# Redesigning a minibinder for a small secreted protein from leotiomyceta

The target is a small secreted protein from leotiomyceta.

Target sequence: MRFSITSAVAVLAGLTTSASAFVMTTYSDIHCKDTVQDVNVWDSTCATWPKGFKSFKITTWGGTHQRAYFFAPGNCGNLFTAIGKGYVDSTTHDFELGGCYNFDNTAINAVASYSA

Starting binder sequence: NKEEERKKLLKELAEALKDFLSFFPEKDRKELKKIIEEALEEAKKVDKEEKKKVVQKLVAQMKEYFKRYDEDDDDLLDALNLAIHYLVQLANQ

Folding the sequences together gives this model.
């Protein structure tokens, strides 16, 4: 069961290097109204949501060059299958803190991120 | 079937590493390929805890080549991240 994702998985997947994460709030609607959870997405991890979420806000920037990958089906299988991607660090600015983002009405079932 | 999953993982990892290496000029490509091959060979010989350390070192080395060569190349960064994606899975088997 991967309905609720926690940061414990992120710590192990970081391979004991410098731990970095970005934080987002996920929502079940496309307009960031119906909160699902606040989640840390740790470096070198895959977080999953079985029912998915439809919108999100970045609330805390990740590490240098941290790049997030968003997936519609199931899991983080191949990063090239992501339906969206973007930098989640403070210097690159693919997103604004507190801004509401979505992929139209497509539910997001998994998110991975990597810093470099 | 674990054996089939492992074979698929190794195939995907090999393809991701080839793609990552393709971004580098021949000298760096040869050096990095040797580093990768030695790390993967070592990973086959050690227990799970030591395998994680070998992979961690390899990931750090790959990131150093990325930063040294062209840290503004989004396609190179995507290739690096895909290779790391599969290396993390290998380390957790």
């Amino acid at each position: 069961m991967r309905f609720s994702i926690t940061s414990a998985v992120a710590v192990l997947a970081g391979l004991t290097t410098s731990a970095s994460a970005f934080v987002m709030t996920t929502y079940s609607d496309i307009h960031c109204k119906d909160t699902v959870q606040d989640v840390n997405v740790w470096d070198s991890t895959c977080a999953t949501w079985p029912k998915g979420f439809k919108s999100f806000k970045i609330t805390t920037w990740g590490g240098t060059h941290q790049r997030a990958y968003f997936f519609a089906p199931g899991n983080c299988g191949n990063l090239f299958t992501a339906i969206g991607k973007g930098y989640v660090d403070s210097t690159t600015h693919d997103f604004e803190l507190g801004g509401c983002y979505n992929f139209d009405n497509t539910a997001i079932n998994a998110v991975a991120s990597y810093s470099a | 079937n674990k054996e089939e999953e492992r074979k698929k993982l190794l195939k995907e990892l090999a393809e991701a590493l080839k793609d990552f290496l393709s971004f580098f000029p021949e000298k760096d490509r040869k050096e990095l390929k040797k580093i990768i091959e030695e790390a993967l060979e070592e990973a086959k010989k050690v227990d799970k805890e030591e395998k994680k350390k070998v992979v961690q070192k390899l990931v750090a080395q790959m990131k150093e080549y990325f930063k040294r060569y062209d840290e503004d190349d989004d396609d190179l960064l995507d290739a690096l991240n895909l290779a790391i994606h599969y290396l993390v899975q290998l380390a957790n088997q």

Every structure and outcome here is computed, and none comes from a measurement.

## L82Y

So here's the deal with the L82Y variant: it is predicted to bind worse than the starting design. Binder Leu82, on helix 4, rests against target Asn78, Leu79 and Phe80. Tyrosine reaches the same residues, but the binder's neighbouring Asn81 stops packing against target Tyr69, so the larger ring may disturb the local fit.

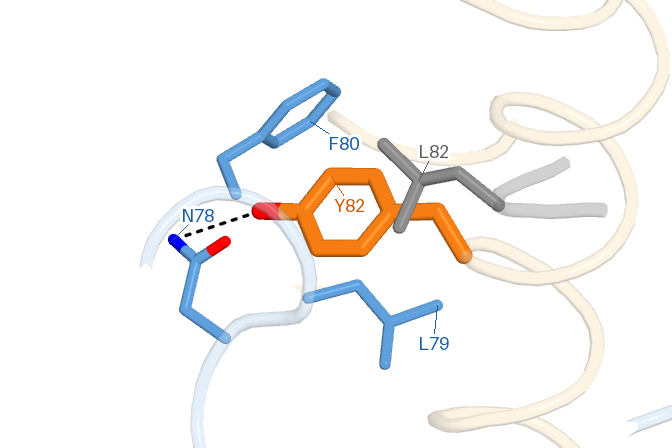
L82Y, with the old side chain in gray, the new one in orange, and target Asn78, Leu79 and Phe80 in blue. The close-ups each come from a single predicted structure, whose polar contacts are dashed; the text goes by what most predictions agree on, which may be fewer bonds.

## N81L

The predicted consequence of N81L for complex formation is a large loss. Binder Asn81, on helix 4, hydrogen-bonds to target Tyr69 and lies against both Tyr69 and Tyr114. Leucine cannot make that bond, but the variant has no reliable placement on the target, so the cause remains uncertain.

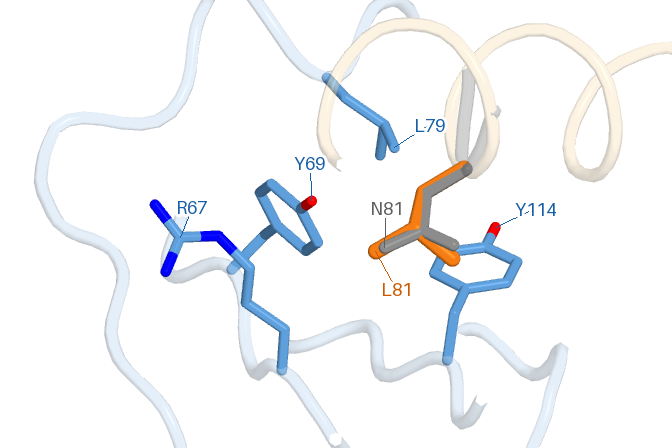
N81L laid onto the earlier design's pose, beside target Arg67, Tyr69, Leu79 and Tyr114.

## D78T

Here is the call for D78T: predicted binding is sharply down. Binder Asp78, on helix 4, forms salt bridges with target Arg67 and Lys85 and a hydrogen bond with Tyr69. With threonine, no convincing complex emerges. Removing the negative charge opposite those positive side chains is a likely reason.

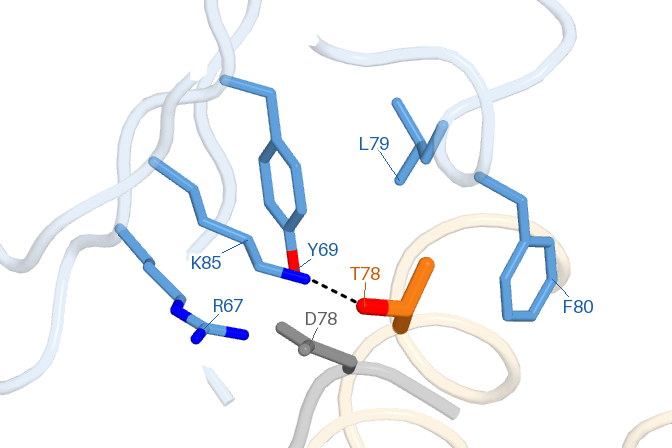
D78T among target Arg67, Tyr69, Phe80 and Lys85.

## K51R and N81L

The variant combining K51R and N81L is predicted to bind far worse. Binder Lys51, on helix 3, has no lasting contact with the target, and arginine preserves its charge. As with N81L alone, the binder's placement is uncertain, so K51R offers no rescue.

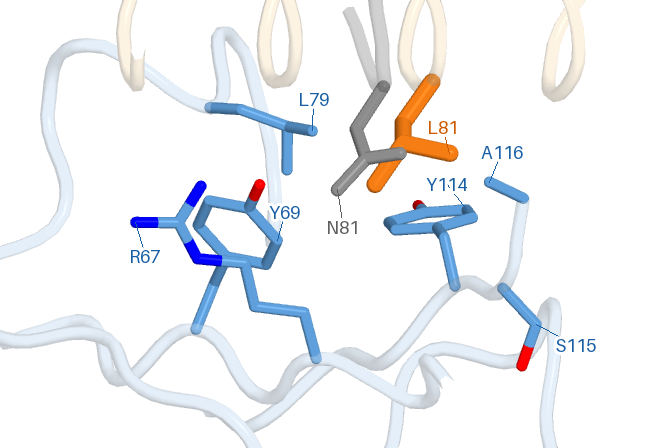
N81L in the K51R variant, near target Arg67, Tyr69 and Tyr114.

## D74E and N81L

For D74E with N81L, the computed consequence is a large loss of binding. Binder Asp74, on helix 4, touches and hydrogen-bonds to target Tyr87. Glutamate offers the same charge with more reach, but no dependable pose results. N81L alone does likewise, leaving the effect of D74E unknown.

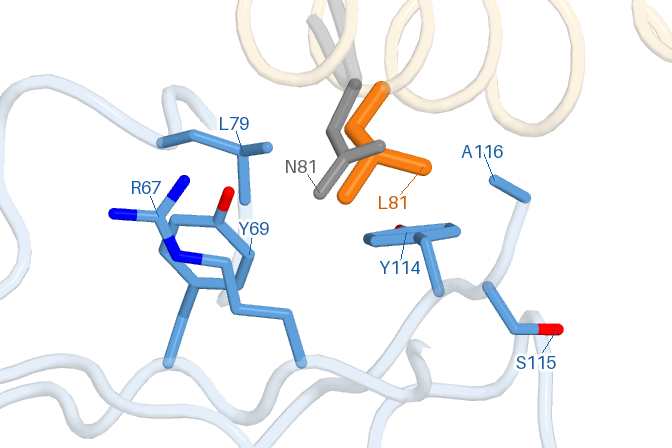
N81L in the D74E variant, near target Arg67, Tyr69 and Tyr114.

## E71N

The call for E71N: predicted binding is flat. Binder Glu71 sits in a loop against target His65, and asparagine keeps that contact, suggesting the charge matters little. Binder Asp78 loses its packing against target Tyr69 without evident cost.

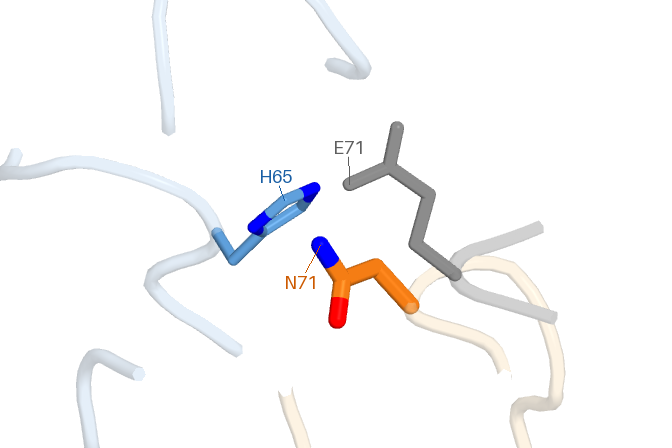
E71N next to target His65.

## Q56L

The Q56L variant is expected to bind about as well as the starting design, which remains the current lead. Binder Gln56, on helix 3, leans on target Leu15 and hydrogen-bonds to the side chain and backbone of Thr16. Leucine merely grazes target Thr17, so those bonds appear dispensable.

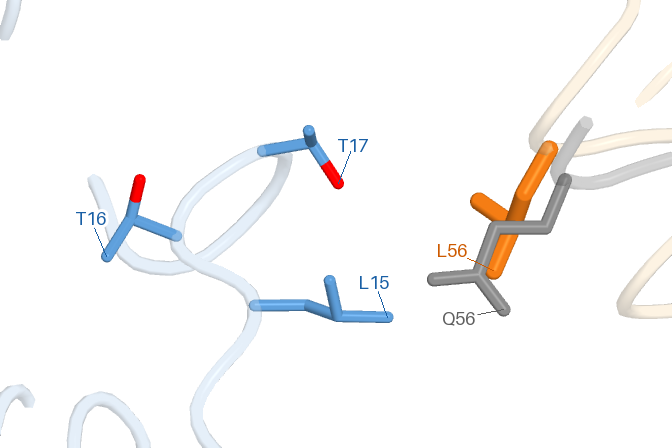
Q56L alongside target Leu15, Thr16 and Thr17.

## K52Q and L82N

K52Q and L82N together bring a predicted gain in complex formation. On helix 3, binder Lys52 has no stable target contact, while Gln52 brushes target Leu15. Binder Asn82 gives up leucine's contact with target Asn78, stays against Leu79 and Phe80, and adds a hydrogen bond to the Leu79 backbone. Binder Gln56 also gains a bond to the backbone of target Gly14.

A short amide that satisfies a backbone group while still packing is a plausible benefit, though neither replacement is tested alone. Both carry forward into the current lead.

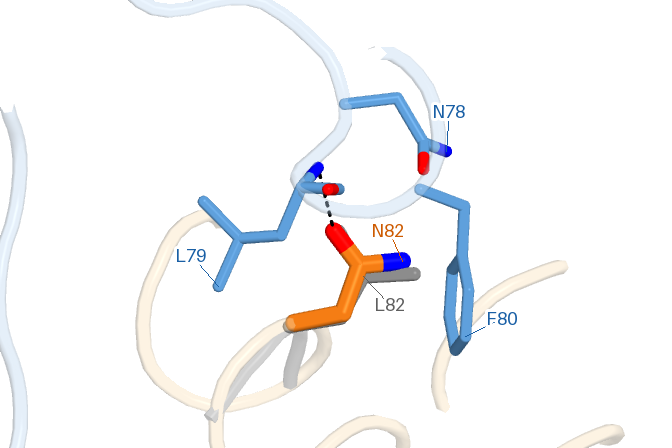
L82N beside target Asn78, Leu79 and Phe80.

## N81Q and N82Q

Here is the call for N81Q with N82Q: modelled binding is far down. Both binder amides grow by a carbon. Gln81 keeps the hydrogen bond to target Tyr69, though not the packing, and adds bonds to Arg67 and the Tyr114 backbone. Gln82 retains asparagine's contacts.

Elsewhere, binder Gln56 and Lys63 lose their bonds to the backbones of target Gly14 and Ser115, and binder Asp74 stops packing against target Tyr87. The longer side chains may win local bonds at the expense of the wider fit.

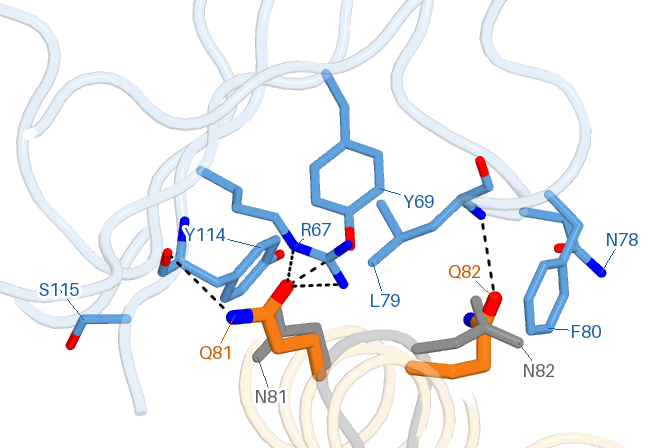
N81Q and N82Q with target Arg67, Tyr69, Leu79, Phe80 and Tyr114.

## L77V

Here's the deal with L77V: it is predicted to bind the target better. Binder Leu77, on helix 4, presses against target Arg67 and Tyr87, whereas the smaller valine only skims these, Tyr69 and Ala116. Binder Asp74 trades its contacts with target Tyr87 for a salt bridge to Arg67, and binder Leu80 meets target Ala116.

Less bulk may let the helix settle more comfortably. L77V joins K52Q and L82N in the current lead.

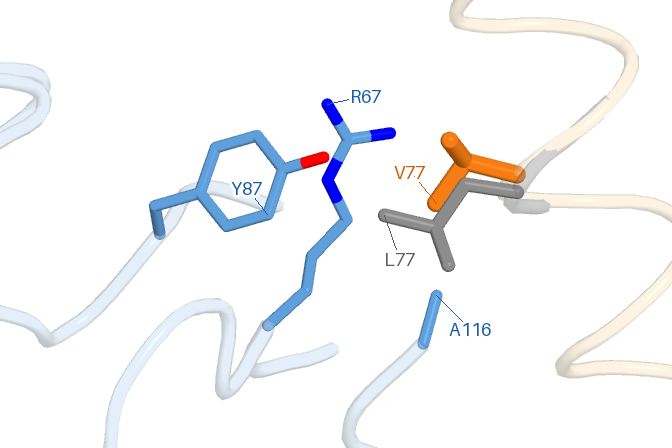
L77V near target Arg67, Tyr87 and Ala116.

## V77H

The predicted consequence of V77H is a loss of binding. Histidine replaces valine's light touch with packing against target His65, Tyr87 and Ala116, plus a hydrogen bond to Tyr87. Binder Asp74 returns to target Tyr87 and gives up its salt bridge to Arg67. Despite its added contacts, the ring may be too bulky here.

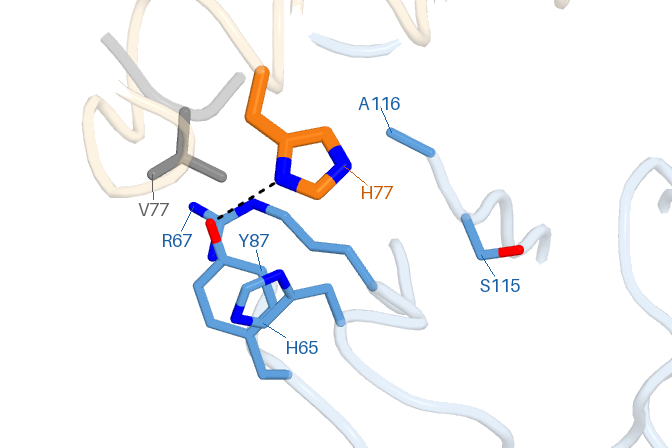
V77H among target His65, Arg67, Tyr87 and Ala116.

## Y86W

The call for Y86W: computed binding is down. Binder Tyr86, on helix 4, lies against target Asn78 and hydrogen-bonds to its backbone. Tryptophan covers target Gly77 and Asn78 but loses that bond, which suggests tyrosine's hydroxyl matters. A new bond from binder Glu12 to target Asn78 does not make up the difference.

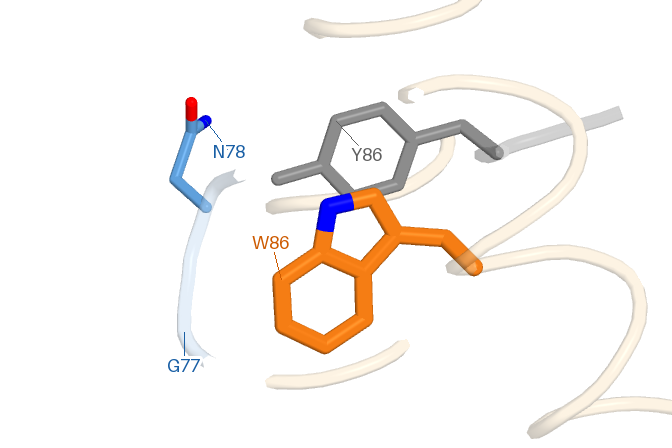
Y86W beside target Gly77 and Asn78.

## Y86I

The Y86I variant is expected to bind worse. Isoleucine, shorter and without a hydroxyl, loses tyrosine's hold on target Asn78 and finds no steady partner. The pose shifts, and binder Asp74 swaps target Arg67 for Tyr87. Tyrosine's reach to the backbone may help position the helix.

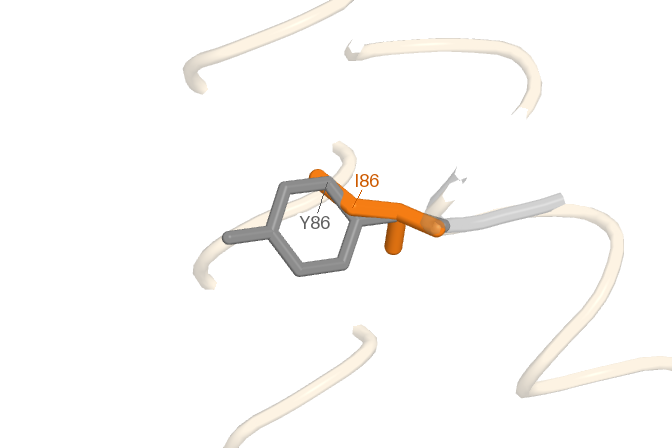
Y86I with the old binder laid onto the new pose and no target residue close enough to draw.

## V77F

For complex formation, V77F means a predicted loss. Phenylalanine packs against target Arg67, Tyr87, Ser115 and Ala116, in an area valine hardly touches, while binder Phe66 loses contact with target Ala116. Leucine, histidine and phenylalanine all trail valine, which points to a preference for a small side chain.

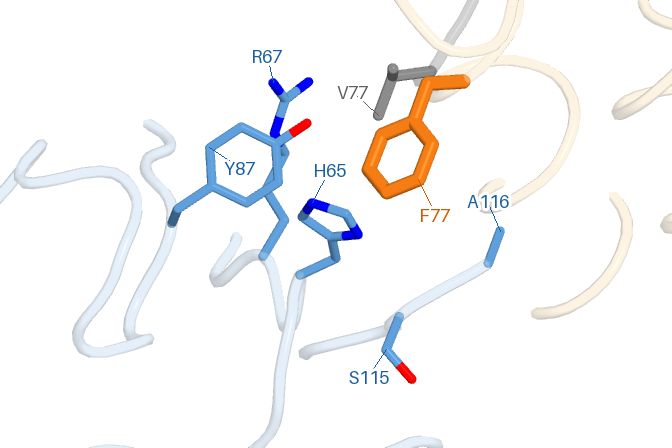
V77F among target Arg67, Tyr87, Ser115 and Ala116.

## N82E

Here is the call for N82E: predicted binding is steeply down. Glutamate keeps the bond to the target's Leu79 backbone, but packs against Asn78 and Phe80 instead of Leu79 and Phe80. Binder Tyr86 loses its bond to the target's Asn78 backbone, and binder Asp74 its salt bridge to target Arg67. Extra length, or a charge beside hydrophobic residues, could be responsible.

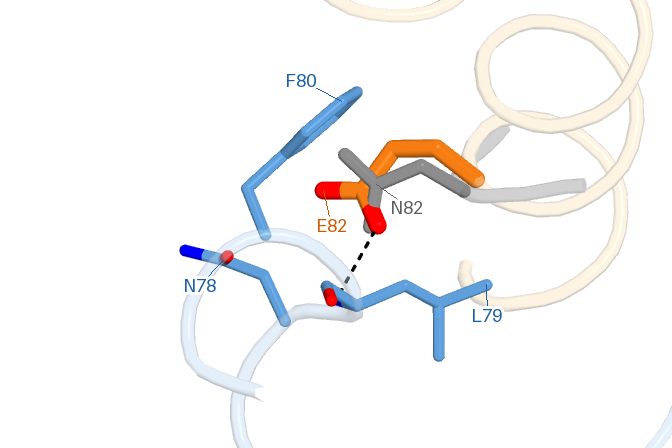
N82E next to target Asn78, Leu79 and Phe80.

## H85Y

The deal with H85Y is that it is modelled to bind far worse. Binder His85, on helix 4, nestles against target Cys76, Leu79 and Tyr114, hydrogen-bonding to Tyr114 and the backbones of Cys76 and Gly77. Tyrosine touches target Gly77, Asn78 and Leu79 but makes none of those bonds. Histidine's compact ring, whose nitrogens can donate or accept hydrogen bonds, seems well matched to this site.

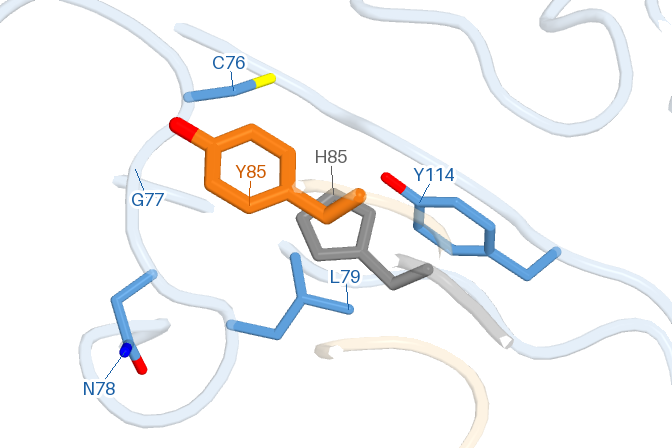
H85Y with target Cys76, Gly77, Asn78, Leu79 and Tyr114.

## Q56F and L80V

Q56F with L80V makes no real difference to predicted complex formation. Binder Phe56 keeps glutamine's contact with target Leu15 and adds Gly14. On helix 4, binder Val80 touches target Ala116 just as leucine does. Binder Asn81 gains a bond to that alanine's backbone, while binder Asp74 loses its salt bridge to target Arg67, suggesting the bridge is not essential. Neither replacement is kept.

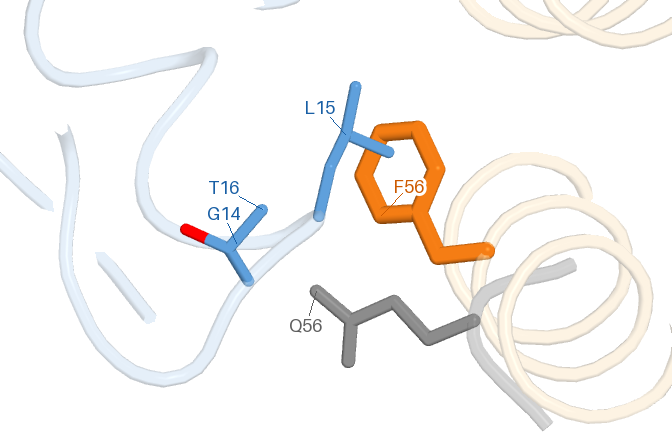
Q56F alongside target Gly14, Leu15 and Thr16.

## Y86N and Q89R

The call for Y86N with Q89R: predicted binding is far down. Binder Tyr86 holds target Asn78, and binder Gln89, further along helix 4, grazes target Leu12. Neither new side chain makes a lasting target contact. The result fits the other losses at position 86, although Q89R may contribute.

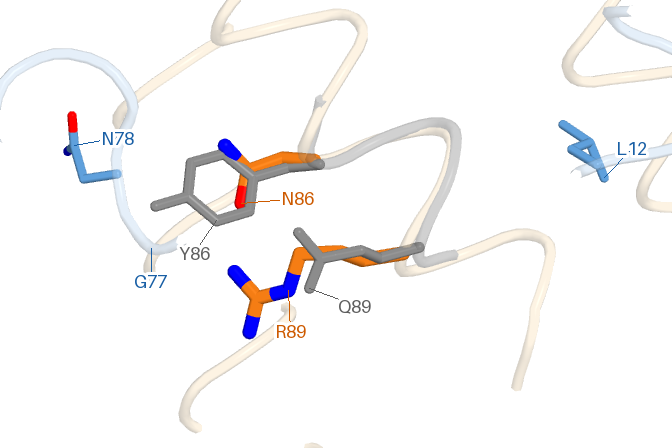
Y86N and Q89R with target Leu12, Gly77 and Asn78.

## N81L

So here's the deal with N81L on the current lead: it is predicted to bind better, and it is kept. Leucine gives up asparagine's hydrogen bond to target Tyr69, still packs against Tyr69 and Tyr114, and also reaches Arg67 and Ala116. Binder Leu80 loses its contact with that alanine.

Aromatic rings, a methyl group and arginine's carbon chain make reasonable neighbours for leucine. Yet the same replacement does far worse in the starting design, so its value depends on some combination of K52Q, L82N and L77V. Perhaps the smaller binder Val77, one helical turn away, makes room, but no variant isolates this.

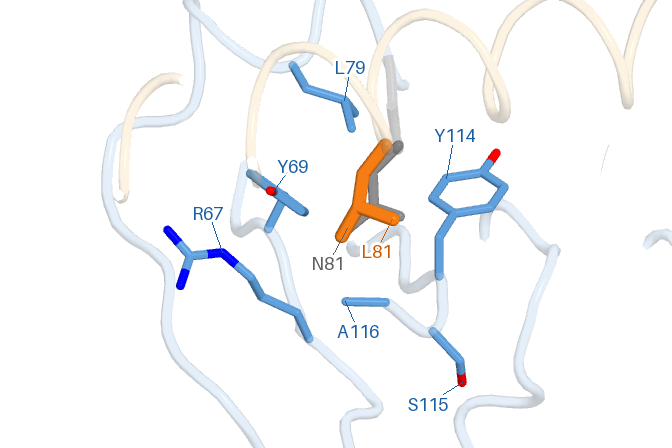
N81L among target Arg67, Tyr69, Tyr114 and Ala116.

## The design with K52Q, L77V, N81L and L82N

The best design overall carries K52Q, L77V, N81L and L82N. It is predicted to bind far better than the starting design, and its interface is modelled with confidence.

Final sequence: NKEEERKKLLKELAEALKDFLSFFPEKDRKELKKIIEEALEEAKKVDKEEKQKVVQKLVAQMKEYFKRYDEDDDDLVDALLNAIHYLVQLANQ

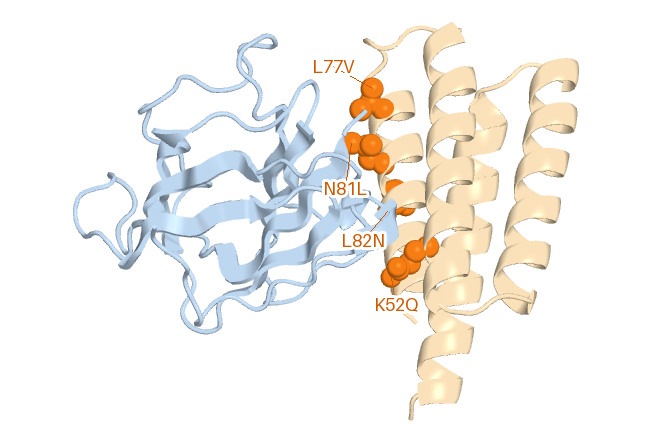
The whole final complex, with the target in pale blue, the binder in pale orange and side chains that differ from the start as orange spheres.

## What this target wants from a binder

The predictions favor an interface carried by binder helix 4, with well-placed polar groups. Binder Asp78 supplies a negative charge for target Arg67 and Lys85. A short neutral amide at binder position 82, histidine at 85 and tyrosine at 86 hydrogen-bond to the target backbone from Gly77 to Leu79.

They also favor a small hydrophobic side chain at binder position 77 and, with the other retained replacements present, leucine at 81 against target Tyr69 and Tyr114. Binder Ile84 and Val88 add packing against Tyr114 of the target, while binder Lys63 and Phe66 on helix 3 meet target Ala116. Binder positions 56 and 71 appear tolerant.

The predictions disfavor rings at binder position 77, tyrosine or glutamate at 82, paired glutamines at 81 and 82, and every replacement tried for Asp78, His85 or Tyr86. Added contacts at one position can cost others elsewhere, so each replacement is best judged in the design that will carry it.